# Redesigning the Interface of a Three-Helix Minibinder on an Aha1-Type Domain

The target is the Activator of Hsp90 ATPase homologue 1/2-like C-terminal domain-containing protein from Corynebacterium callunae. The surface covered by the binder is a greasy groove between strands and helices, with charged residues along its rim and a strand whose backbone can accept or offer hydrogen bonds. No binding was measured here: structures and outcomes alike were computed by a structure prediction model.

Target sequence: MPSEFSTSTFGFIARPPADVYEAIANPEQLSRYFTTGGARGRLISGDTVTWDFADFPGAFPVQVVQATEAEKIELLWGEEGDLHTVTFEFAPIDEKTRTKLTITESLAGIWHQPA

The starting binder, an 84-residue minibinder, was the first reference: SREEAIEMVIEARPELIEEVMSMEITDEESIRRAILLTQQAIRDLQEAVAEVSPDYLDEVELMILFLFPLLVFIVRRVYRRRRQ

Here is the predicted structure of the unmutated complex.
Amino acid sequence: MPSEFSTSTFGFIARPPADVYEAIANPEQLSRYFTTGGARGRLISGDTVTWDFADFPGAFPVQVVQATEAEKIELLWGEEGDLHTVTFEFAPIDEKTRTKLTITESLAGIWHQPA
Amino acid sequence: SREEAIEMVIEARPELIEEVMSMEITDEESIRRAILLTQQAIRDLQEAVAEVSPDYLDEVELMILFLFPLLVFIVRRVYRRRRQ
């Protein structure tokens, strides 16, 4: 059954959950592989940070809905008028030596958005 | 090798961006198709990287996985621009 409201992908990382979490929450680390135009602000619950991508113009505000150390990050981001939820979940594997990282994207409401 | 895996992911990013940007994304079915193709591309890349770097699925795996939110952002952007 396809989820009309969300879609996910996952992978296994040979690092403890705290390390994987830090690689995402720390703007200096995130900018090495994702935010190719830079990132300002650590991901902290309730904060708004800034992400920039060399791939397209303009920096984007990112609302940090939840940032729970080594467990979960939930963000609200996107273009103005088209914000959506992205969730990162960190599951410890092999006595916390590895992590299953699941990334979930919300699709709710995309079909009925105003042009 | 780890170096080969990193190069594969770095090269894949602009290719996947261009592929999604060229898609016809106009309705629910085409959005679902674009997202499914994105998920498959990520799995294909995970498999290809594992063949050349089986011992180093650490930071490289993170690089691969973060293509997902980037490409979904682009799918939504293409859809919105076609709807203007």

The floor of the groove is formed by the target's Ile24, Leu30, Tyr33, Phe34, Phe88 and Ile103. Phe53, Phe56, Phe60 and Trp77 extend the greasy surface to one side, and Ile110 and Trp111 lie on another. Arg15, Asp55, Glu79 and Asp82 supply charge. The binder's third helix lay along the groove, with Phe66 on its floor, while helices 1 and 2 added polar contacts, notably from Arg13, Gln39 and Gln46. Each step below was compared with the reference, the best design so far.

1. The first step combined L57F and F66Y. Leu57, in the loop before helix 3, shared a backbone-to-backbone hydrogen bond with the target's Ala14, and Phe66 packed against Ile24, Leu30, Tyr33, Phe34, Phe88 and Ile103. Our calculations indicated that L57F + F66Y strongly disfavored complex formation with the target, so the reference was kept. The model settled on no reliable pose, leaving no new contacts to read. A likely contributor was the tyrosine hydroxyl, a polar group placed in a greasy pocket.

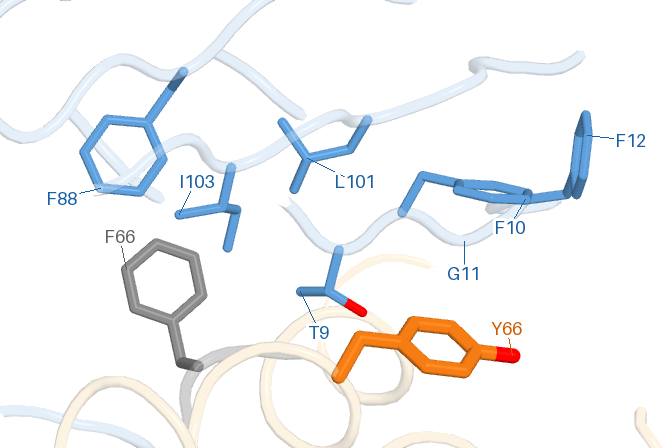
F66Y laid onto the earlier design's pose, with the old side chain in gray, the new one in orange and target residues, including Phe88 and Ile103, in blue. These views use one predicted model apiece and draw its polar contacts as dashes; some don't hold up in repeat predictions, and the text doesn't count them.

2. Next came E28D + F66I + R80H. Glu28 on helix 2 packed on Trp111 but sat near the like-charged Glu4, Phe66 filled the groove floor, and Arg80 on helix 3 lay against Asp82. Given E28D + F66I + R80H, the model expected binding that was greatly diminished, and the reference stood. Again no trustworthy pose emerged. Isoleucine is shorter than phenylalanine and may have filled the pocket poorly, though the three mutations were not separated.

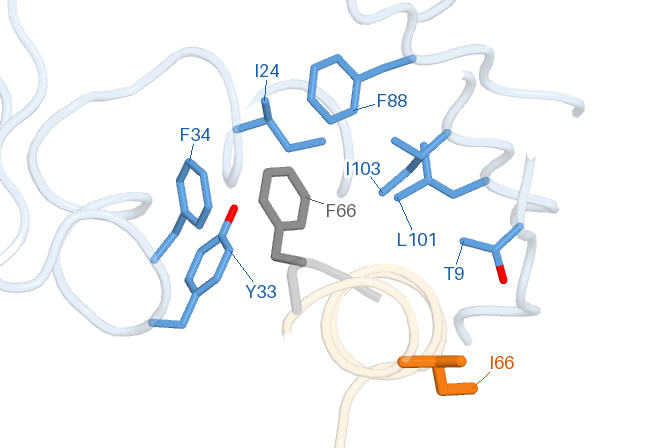
F66I laid onto the earlier design's pose, near Ile24, Tyr33, Phe34 and Phe88 of the target.

3. This step paired R32K with L65Y. Arg32 on helix 2 packed on Trp111, and Leu65 on helix 3 packed on Phe10, Gly11 and Leu101. Against the target, R32K + L65Y made for a much worse binder by prediction, and it was set aside. Lys32 moved to Phe5, while Tyr65 kept only Gly11. The bulkier, more polar tyrosine probably suited this tight spot less well than leucine.

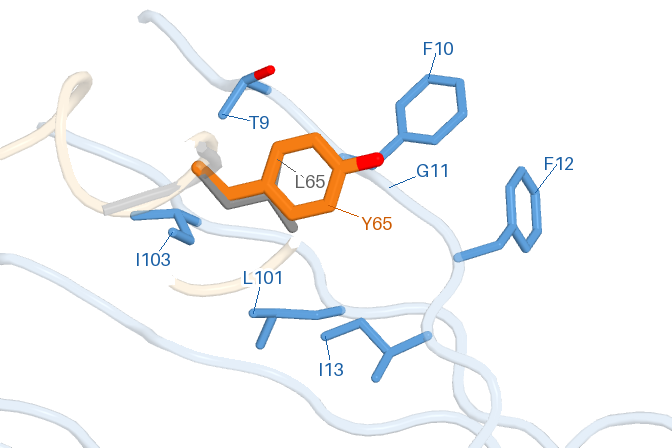
L65Y beside Phe10, Gly11 and Leu101 of the target.

4. R32M + L57K + E61D changed three residues at once. Arg32 packed on Trp111, Leu57 made its backbone bond to Ala14, and Glu61 on helix 3 packed on Gly11 and Ile13. As far as binding the target goes, R32M + L57K + E61D was predicted to be about neutral, and the reference did not change. Met32 covered Leu107 and Trp111, whereas Lys57 and Asp61 made only faint contact with the strand. The greasy methionine may have offset those thinner contacts.

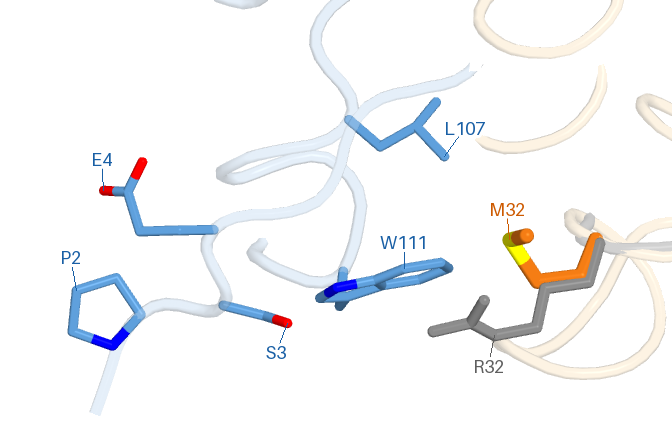
R32M near Leu107 and Trp111 of the target.

5. The mutations here were I35L, E59Y and F66M. Ile35 on helix 2 packed on Thr7 and Leu107, Glu59 at the start of helix 3 formed a salt bridge with Arg15, and Phe66 occupied the groove floor. Predicted affinity for the I35L + E59Y + F66M variant went up, and it became the new reference. Met66 still packed on Ile24, Tyr33, Phe34 and Phe88. Tyr59 exchanged the salt bridge for a hydrogen bond to Arg15 and packing on Arg15 and Ala23. Methionine's flexible, greasy chain plausibly suited the pocket, but the gain belongs to the trio.

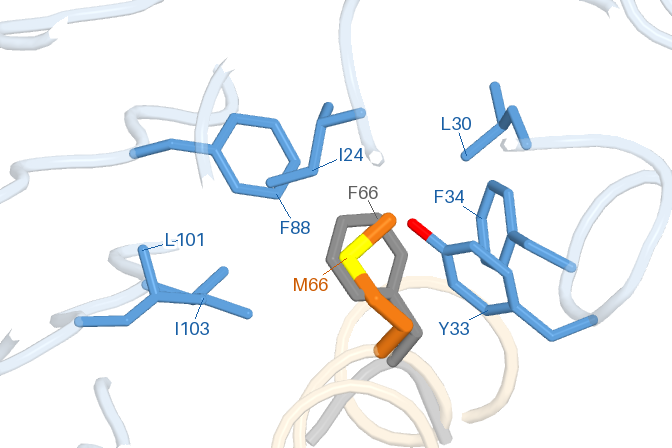
F66M over Ile24, Tyr33, Phe34 and Phe88 of the target.

6. Y56R + F68Y followed. Tyr56, in the loop, had no steady contact with the target, and Phe68 on helix 3 packed on Thr7, Ser8, Thr9, Ile103 and Glu105. Binding to the target under Y56R + F68Y was predicted to be preserved, with no gain to carry forward. Arg56 paired with Asp94 but also sat near the like-charged Arg98. Tyr68 kept all of its predecessor's packing and added hydrogen bonds to Thr7 and to the backbone of Thr7 and Ser8. Hydrogen bonds from Arg83 disappeared, which may have balanced the account.

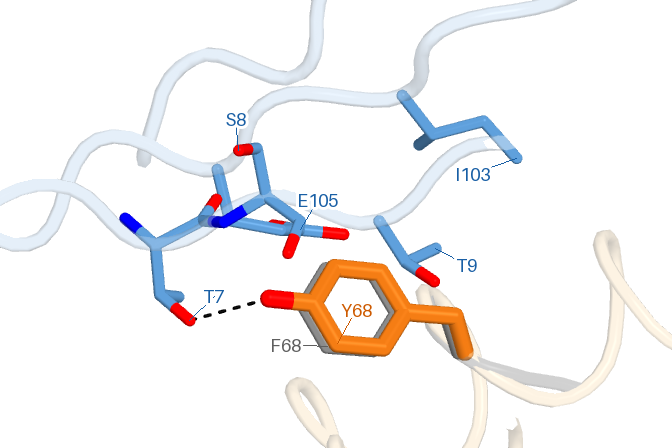
F68Y alongside Thr7, Ser8, Thr9, Ile103 and Glu105 of the target.

7. In this step D58N was joined to L65F. Asp58 lay against Arg15, and Leu65 packed on Phe10, Gly11 and Leu101. Our calculations indicated that D58N + L65F disfavored complex formation with the target, and the reference remained. Asn58 still touched Arg15 but had lost its negative charge. Phe65 reached Thr9 and gave up Leu101, and Gln46 lost its hydrogen bond to the backbone of Phe10. The larger ring may have disturbed the close fit along this strand.

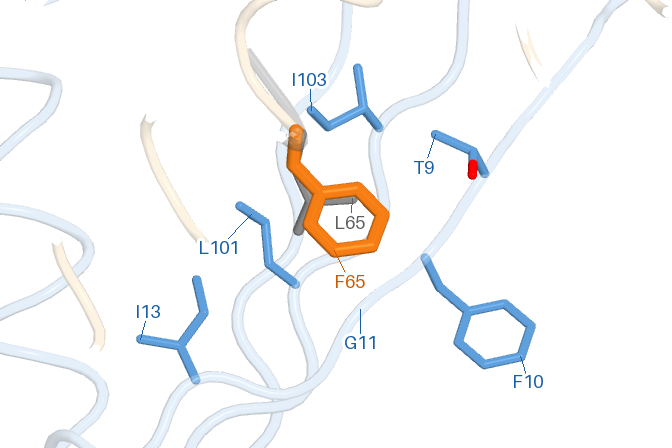
L65F beside Thr9, Phe10, Gly11 and Leu101 of the target.

8. F73L + I74A trimmed two neighbors on helix 3. Phe73 packed on Phe56, Phe60, Trp77, Gly78 and Glu79, and Ile74 packed on Phe56. Given F73L + I74A, the model expected improved binding, and this variant became the reference. Leu73 kept every contact except Glu79, and Ala74 stayed on Phe56. Ile17 now reached Phe56 and Leu70 reached Phe34, while some polar contacts near Glu79 and Glu80 were lost. Smaller side chains may have allowed closer packing, though the contacts explain the gain only in part.

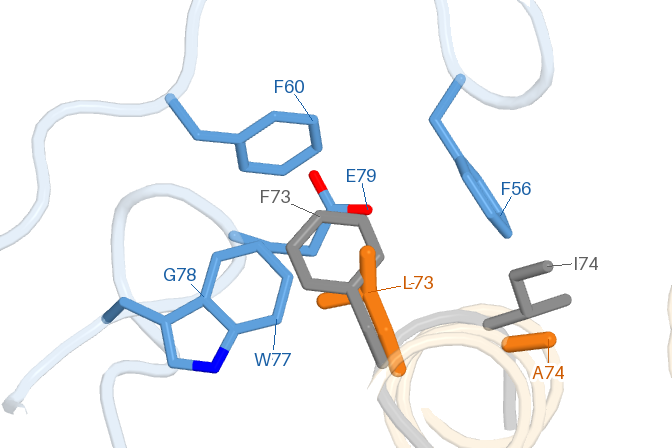
F73L and I74A near Phe56, Phe60, Trp77 and Gly78 of the target.

9. R13Q and R80Q each removed a positive charge. Arg13 on helix 1 formed a salt bridge with Asp55 and hydrogen bonds to Thr36 and the backbone of Tyr33 and Phe34. Arg80 formed a salt bridge with Asp82. Against the target, R13Q + R80Q made for a worse binder by prediction, and the reference held. Gln13 kept a single hydrogen bond, to Asp55, and Gln80 merely packed on Asp82. The loss of two charge pairs is a reasonable explanation.

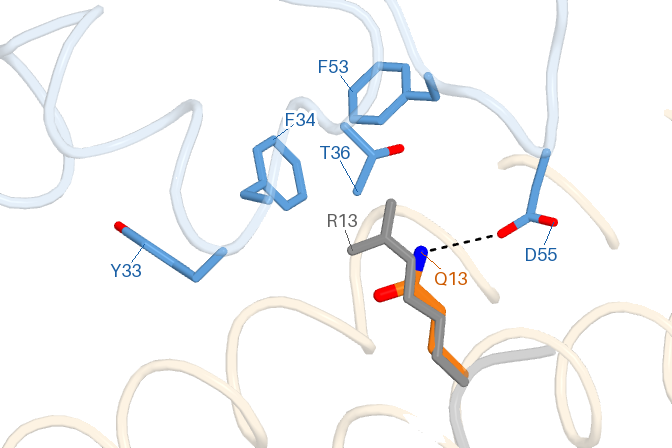
R13Q near Tyr33, Phe34, Thr36 and Asp55 of the target.

10. R13Y + L57K returned to two earlier positions. Arg13 held the same polar network, and Leu57 its backbone bond to Ala14. As far as binding the target goes, R13Y + L57K was predicted to be detrimental, and it was not adopted. Lys57 retained the backbone bond, but Tyr13 only grazed Tyr33 and Phe34. Tyrosine lacks the positive charge that had paired with Asp55, which probably mattered.

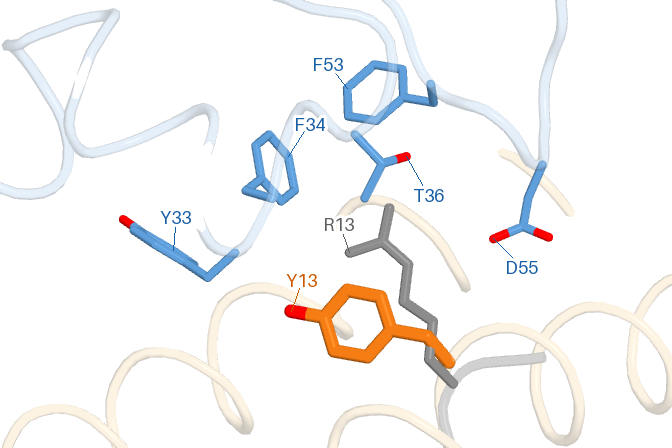
R13Y near Tyr33, Phe34, Thr36 and Asp55 of the target.

11. E51R + E61A altered one residue away from the interface and one within it. Glu51 on helix 2 had no steady contact with the target, and Glu61 packed on Gly11 and Ile13. Predicted affinity for the E51R + E61A variant stayed about the same, so the reference was unchanged. Arg51 also found no partner, and Ala61 kept Ile13 alone. Glu61 had made no charge pair with the target, which may be why its loss cost little.

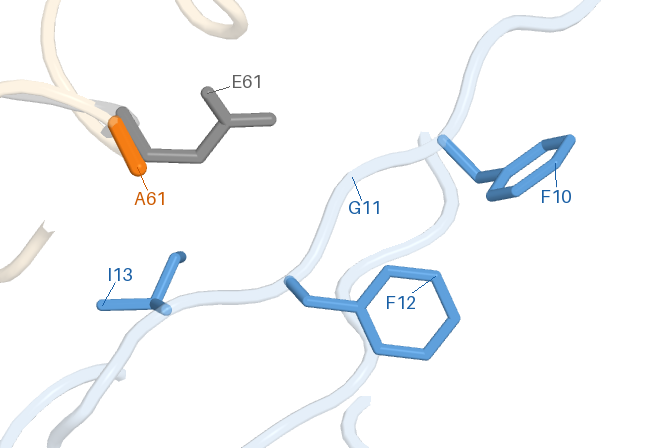
E61A beside Gly11 and Ile13 of the target.

12. I31S + Q46I + R76Y touched three separate contacts. Ile31 packed on Ile110 and Trp111, Gln46 hydrogen-bonded to the backbone of Phe10, and Arg76 joined a salt bridge with Asp82 to a hydrogen bond with the backbone of Ser106. Binding to the target under I31S + Q46I + R76Y was predicted to be impaired, and the reference stayed in place. Ser31 lost Ile110, and Ile46, unable to hydrogen-bond through its side chain, hardly met Phe10. Tyr76 did hydrogen-bond to Asp82, but without a charge to pair. Any of these losses could have contributed.

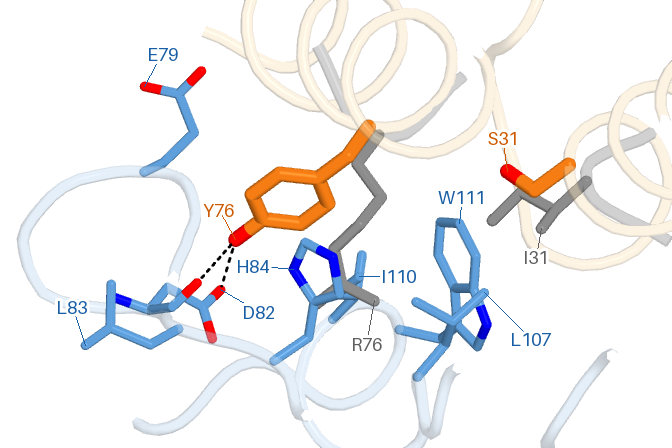
R76Y and I31S near Asp82, Ile110 and Trp111 of the target.

13. Y56W was combined with L70F. Tyr56 had no steady target contact, and Leu70 on helix 3 packed on Phe34, Phe53 and Phe56. Our calculations indicated that Y56W + L70F disfavored complex formation with the target, and the design was dropped. Trp56 still met nothing steadily. Phe70 traded Phe34 for Asp55, and Arg13 lost its hydrogen bond to the backbone of Tyr33. The bulkier ring may have crowded this area.

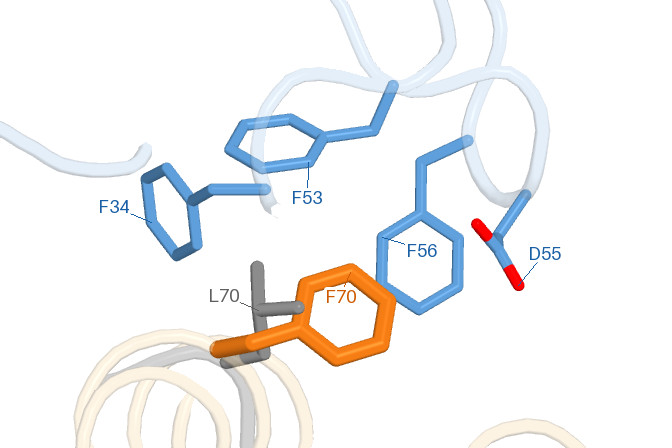
L70F among Phe34, Phe53, Asp55 and Phe56 of the target.

14. Q39E + L70D introduced two acids. Gln39 on helix 2 hydrogen-bonded to Thr7 and to the backbone of Ser8, and Leu70 packed on the three phenylalanines. Given Q39E + L70D, the model expected diminished binding, and the reference was retained. Glu39 kept only Thr7, Asp70 made slight contact with Phe34 and Phe53, and Arg13 lost its hydrogen bonds to Tyr33, Phe34 and Thr36. A charged group is a poor match for a cluster of aromatic rings, a likely part of the cause.

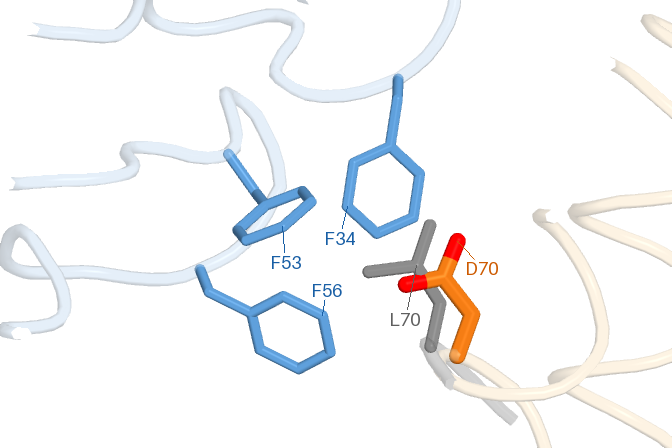
L70D facing Phe34, Phe53 and Phe56 of the target.

15. R13L + E28L + Q46L replaced three polar residues with leucine. Arg13 held its polar network, Glu28 packed on Trp111, and Gln46 bonded to the backbone of Phe10. Against the target, R13L + E28L + Q46L made for a worse binder by prediction, and nothing was carried forward. Leu28 still covered Trp111, but Leu13 and Leu46 had little contact with Asp55 and Phe10. Leucine cannot replace the lost side-chain hydrogen bonds or charge, which probably explains much of the decline.

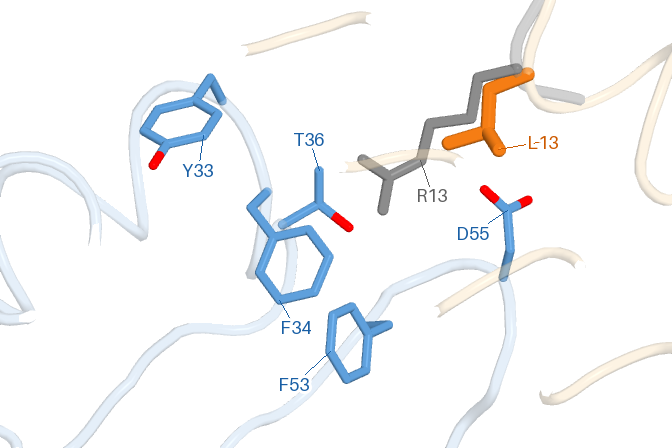
R13L near Tyr33, Phe34, Thr36 and Asp55 of the target.

16. L65W + M66F enlarged adjacent residues on helix 3. Leu65 packed on Phe10, Gly11 and Leu101, and Met66 on Ile24, Tyr33, Phe34 and Phe88. As far as binding the target goes, L65W + M66F was predicted to be highly detrimental, and the reference was kept. No dependable pose resulted. Phe66 had been accommodated in the starting design beside Leu65, so crowding from two neighboring aromatics is a plausible, unproven reason.

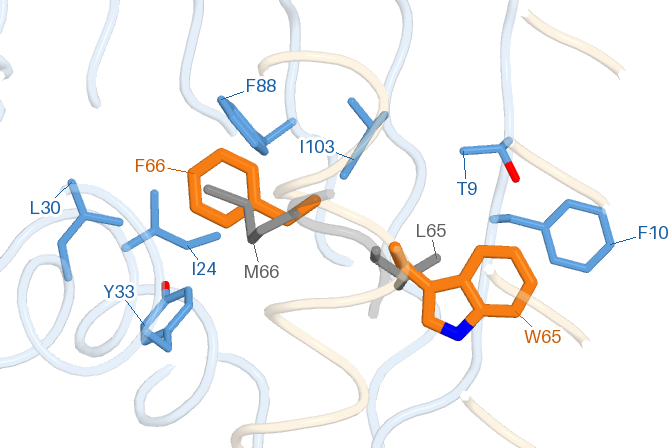
M66F and L65W near Phe10, Ile24, Tyr33 and Phe88 of the target.

17. E61R + L65F + R80W came next. Glu61 packed on Gly11 and Ile13, Leu65 on Phe10, Gly11 and Leu101, and Arg80 paired with Asp82. Predicted affinity for the E61R + L65F + R80W variant went down, leaving the reference as it was. Arg61 made only light contact, Phe65 lost Leu101, and Trp80 abandoned Asp82 for Gln113. Gln46 again lost its bond to Phe10. The missing charge pair and the larger ring at position 65 may both have counted.

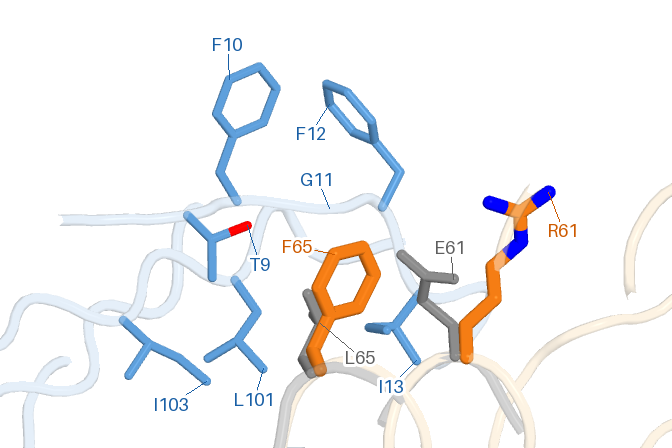
L65F and E61R near Phe10, Gly11, Ile13 and Leu101 of the target.

18. The mutations were L35V, Q39N and L65W. Leu35 packed on Thr7 and Leu107, Gln39 bonded to Thr7 and the backbone of Ser8, and Leu65 sat on the strand. Binding to the target under L35V + Q39N + L65W was predicted to be impaired, and the reference did not move. Val35 lost Leu107, the shorter Asn39 bonded to Thr9 instead, and Trp65 touched Thr9, Phe10 and Gly11. Gln46 lost its bond to Phe10 once more, perhaps because tryptophan was too bulky here.

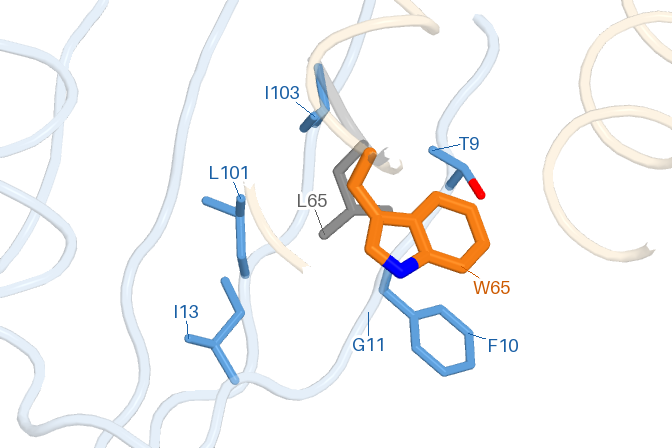
L65W beside Thr9, Phe10, Gly11 and Leu101 of the target.

19. E28D + L65V made two modest reductions in size. Glu28 packed on Trp111, and Leu65 on Phe10, Gly11 and Leu101. Our calculations indicated that E28D + L65V was about neutral toward complex formation with the target, so the reference was left unchanged. Asp28 stayed on Trp111, while Val65 packed on Ile103 instead of its former partners. Valine is still greasy and adds no bulk, which may be why the change was tolerated.

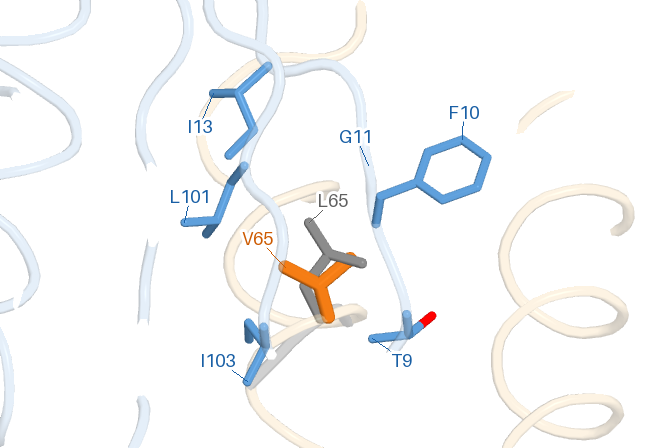
L65V near Phe10, Gly11, Leu101 and Ile103 of the target.

The best design overall was therefore the reference set at step 8. It carried I35L + E59Y + F66M + F73L + I74A relative to the start and was predicted to bind better than it.

Final sequence: SREEAIEMVIEARPELIEEVMSMEITDEESIRRALLLTQQAIRDLQEAVAEVSPDYLDYVELMILMLFPLLVLAVRRVYRRRRQ

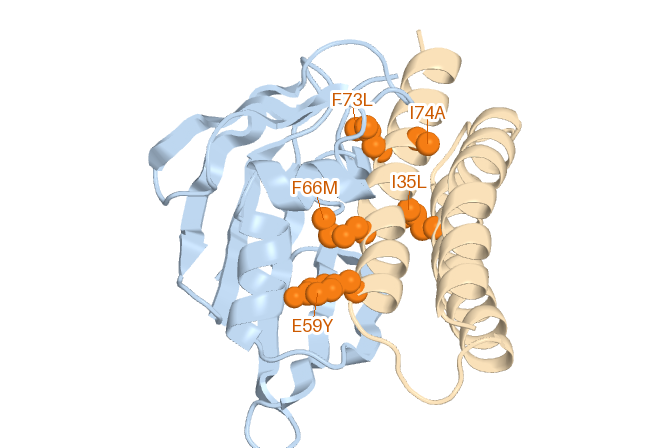
The whole final complex, with the target in pale blue, the binder in pale orange and the side chains that differ from the start as orange spheres.

What this target wants, according to the predictions, is a greasy third helix framed by well-placed polar groups. Position 66, over Ile24, Tyr33, Phe34 and Phe88, favored methionine; the variants with tyrosine or isoleucine fell far behind, although each had companion mutations. Position 65 called for a compact aliphatic residue: leucine served well and valine was tolerated, whereas every variant with an aromatic there ranked lower. Position 70 favored leucine over phenylalanine or aspartate against the phenylalanine cluster. Leucine at 73 and alanine at 74 were favored as a pair.

Around this core, Arg13 is best kept for Asp55, Thr36 and the backbone of Tyr33 and Phe34, since glutamine, tyrosine and leucine all appeared in weaker predicted designs. Gln39 and Gln46 are worth keeping for their hydrogen bonds to the strand, and Arg76 and Arg80 for their pairing with Asp82, though no step tested any of these four alone. Position 61 seemed more forgiving, and position 68 accepted either phenylalanine or tyrosine. The predictions favor avoiding extra bulk at 65, charge at 70, and the loss of polar side chains that already have partners on the target.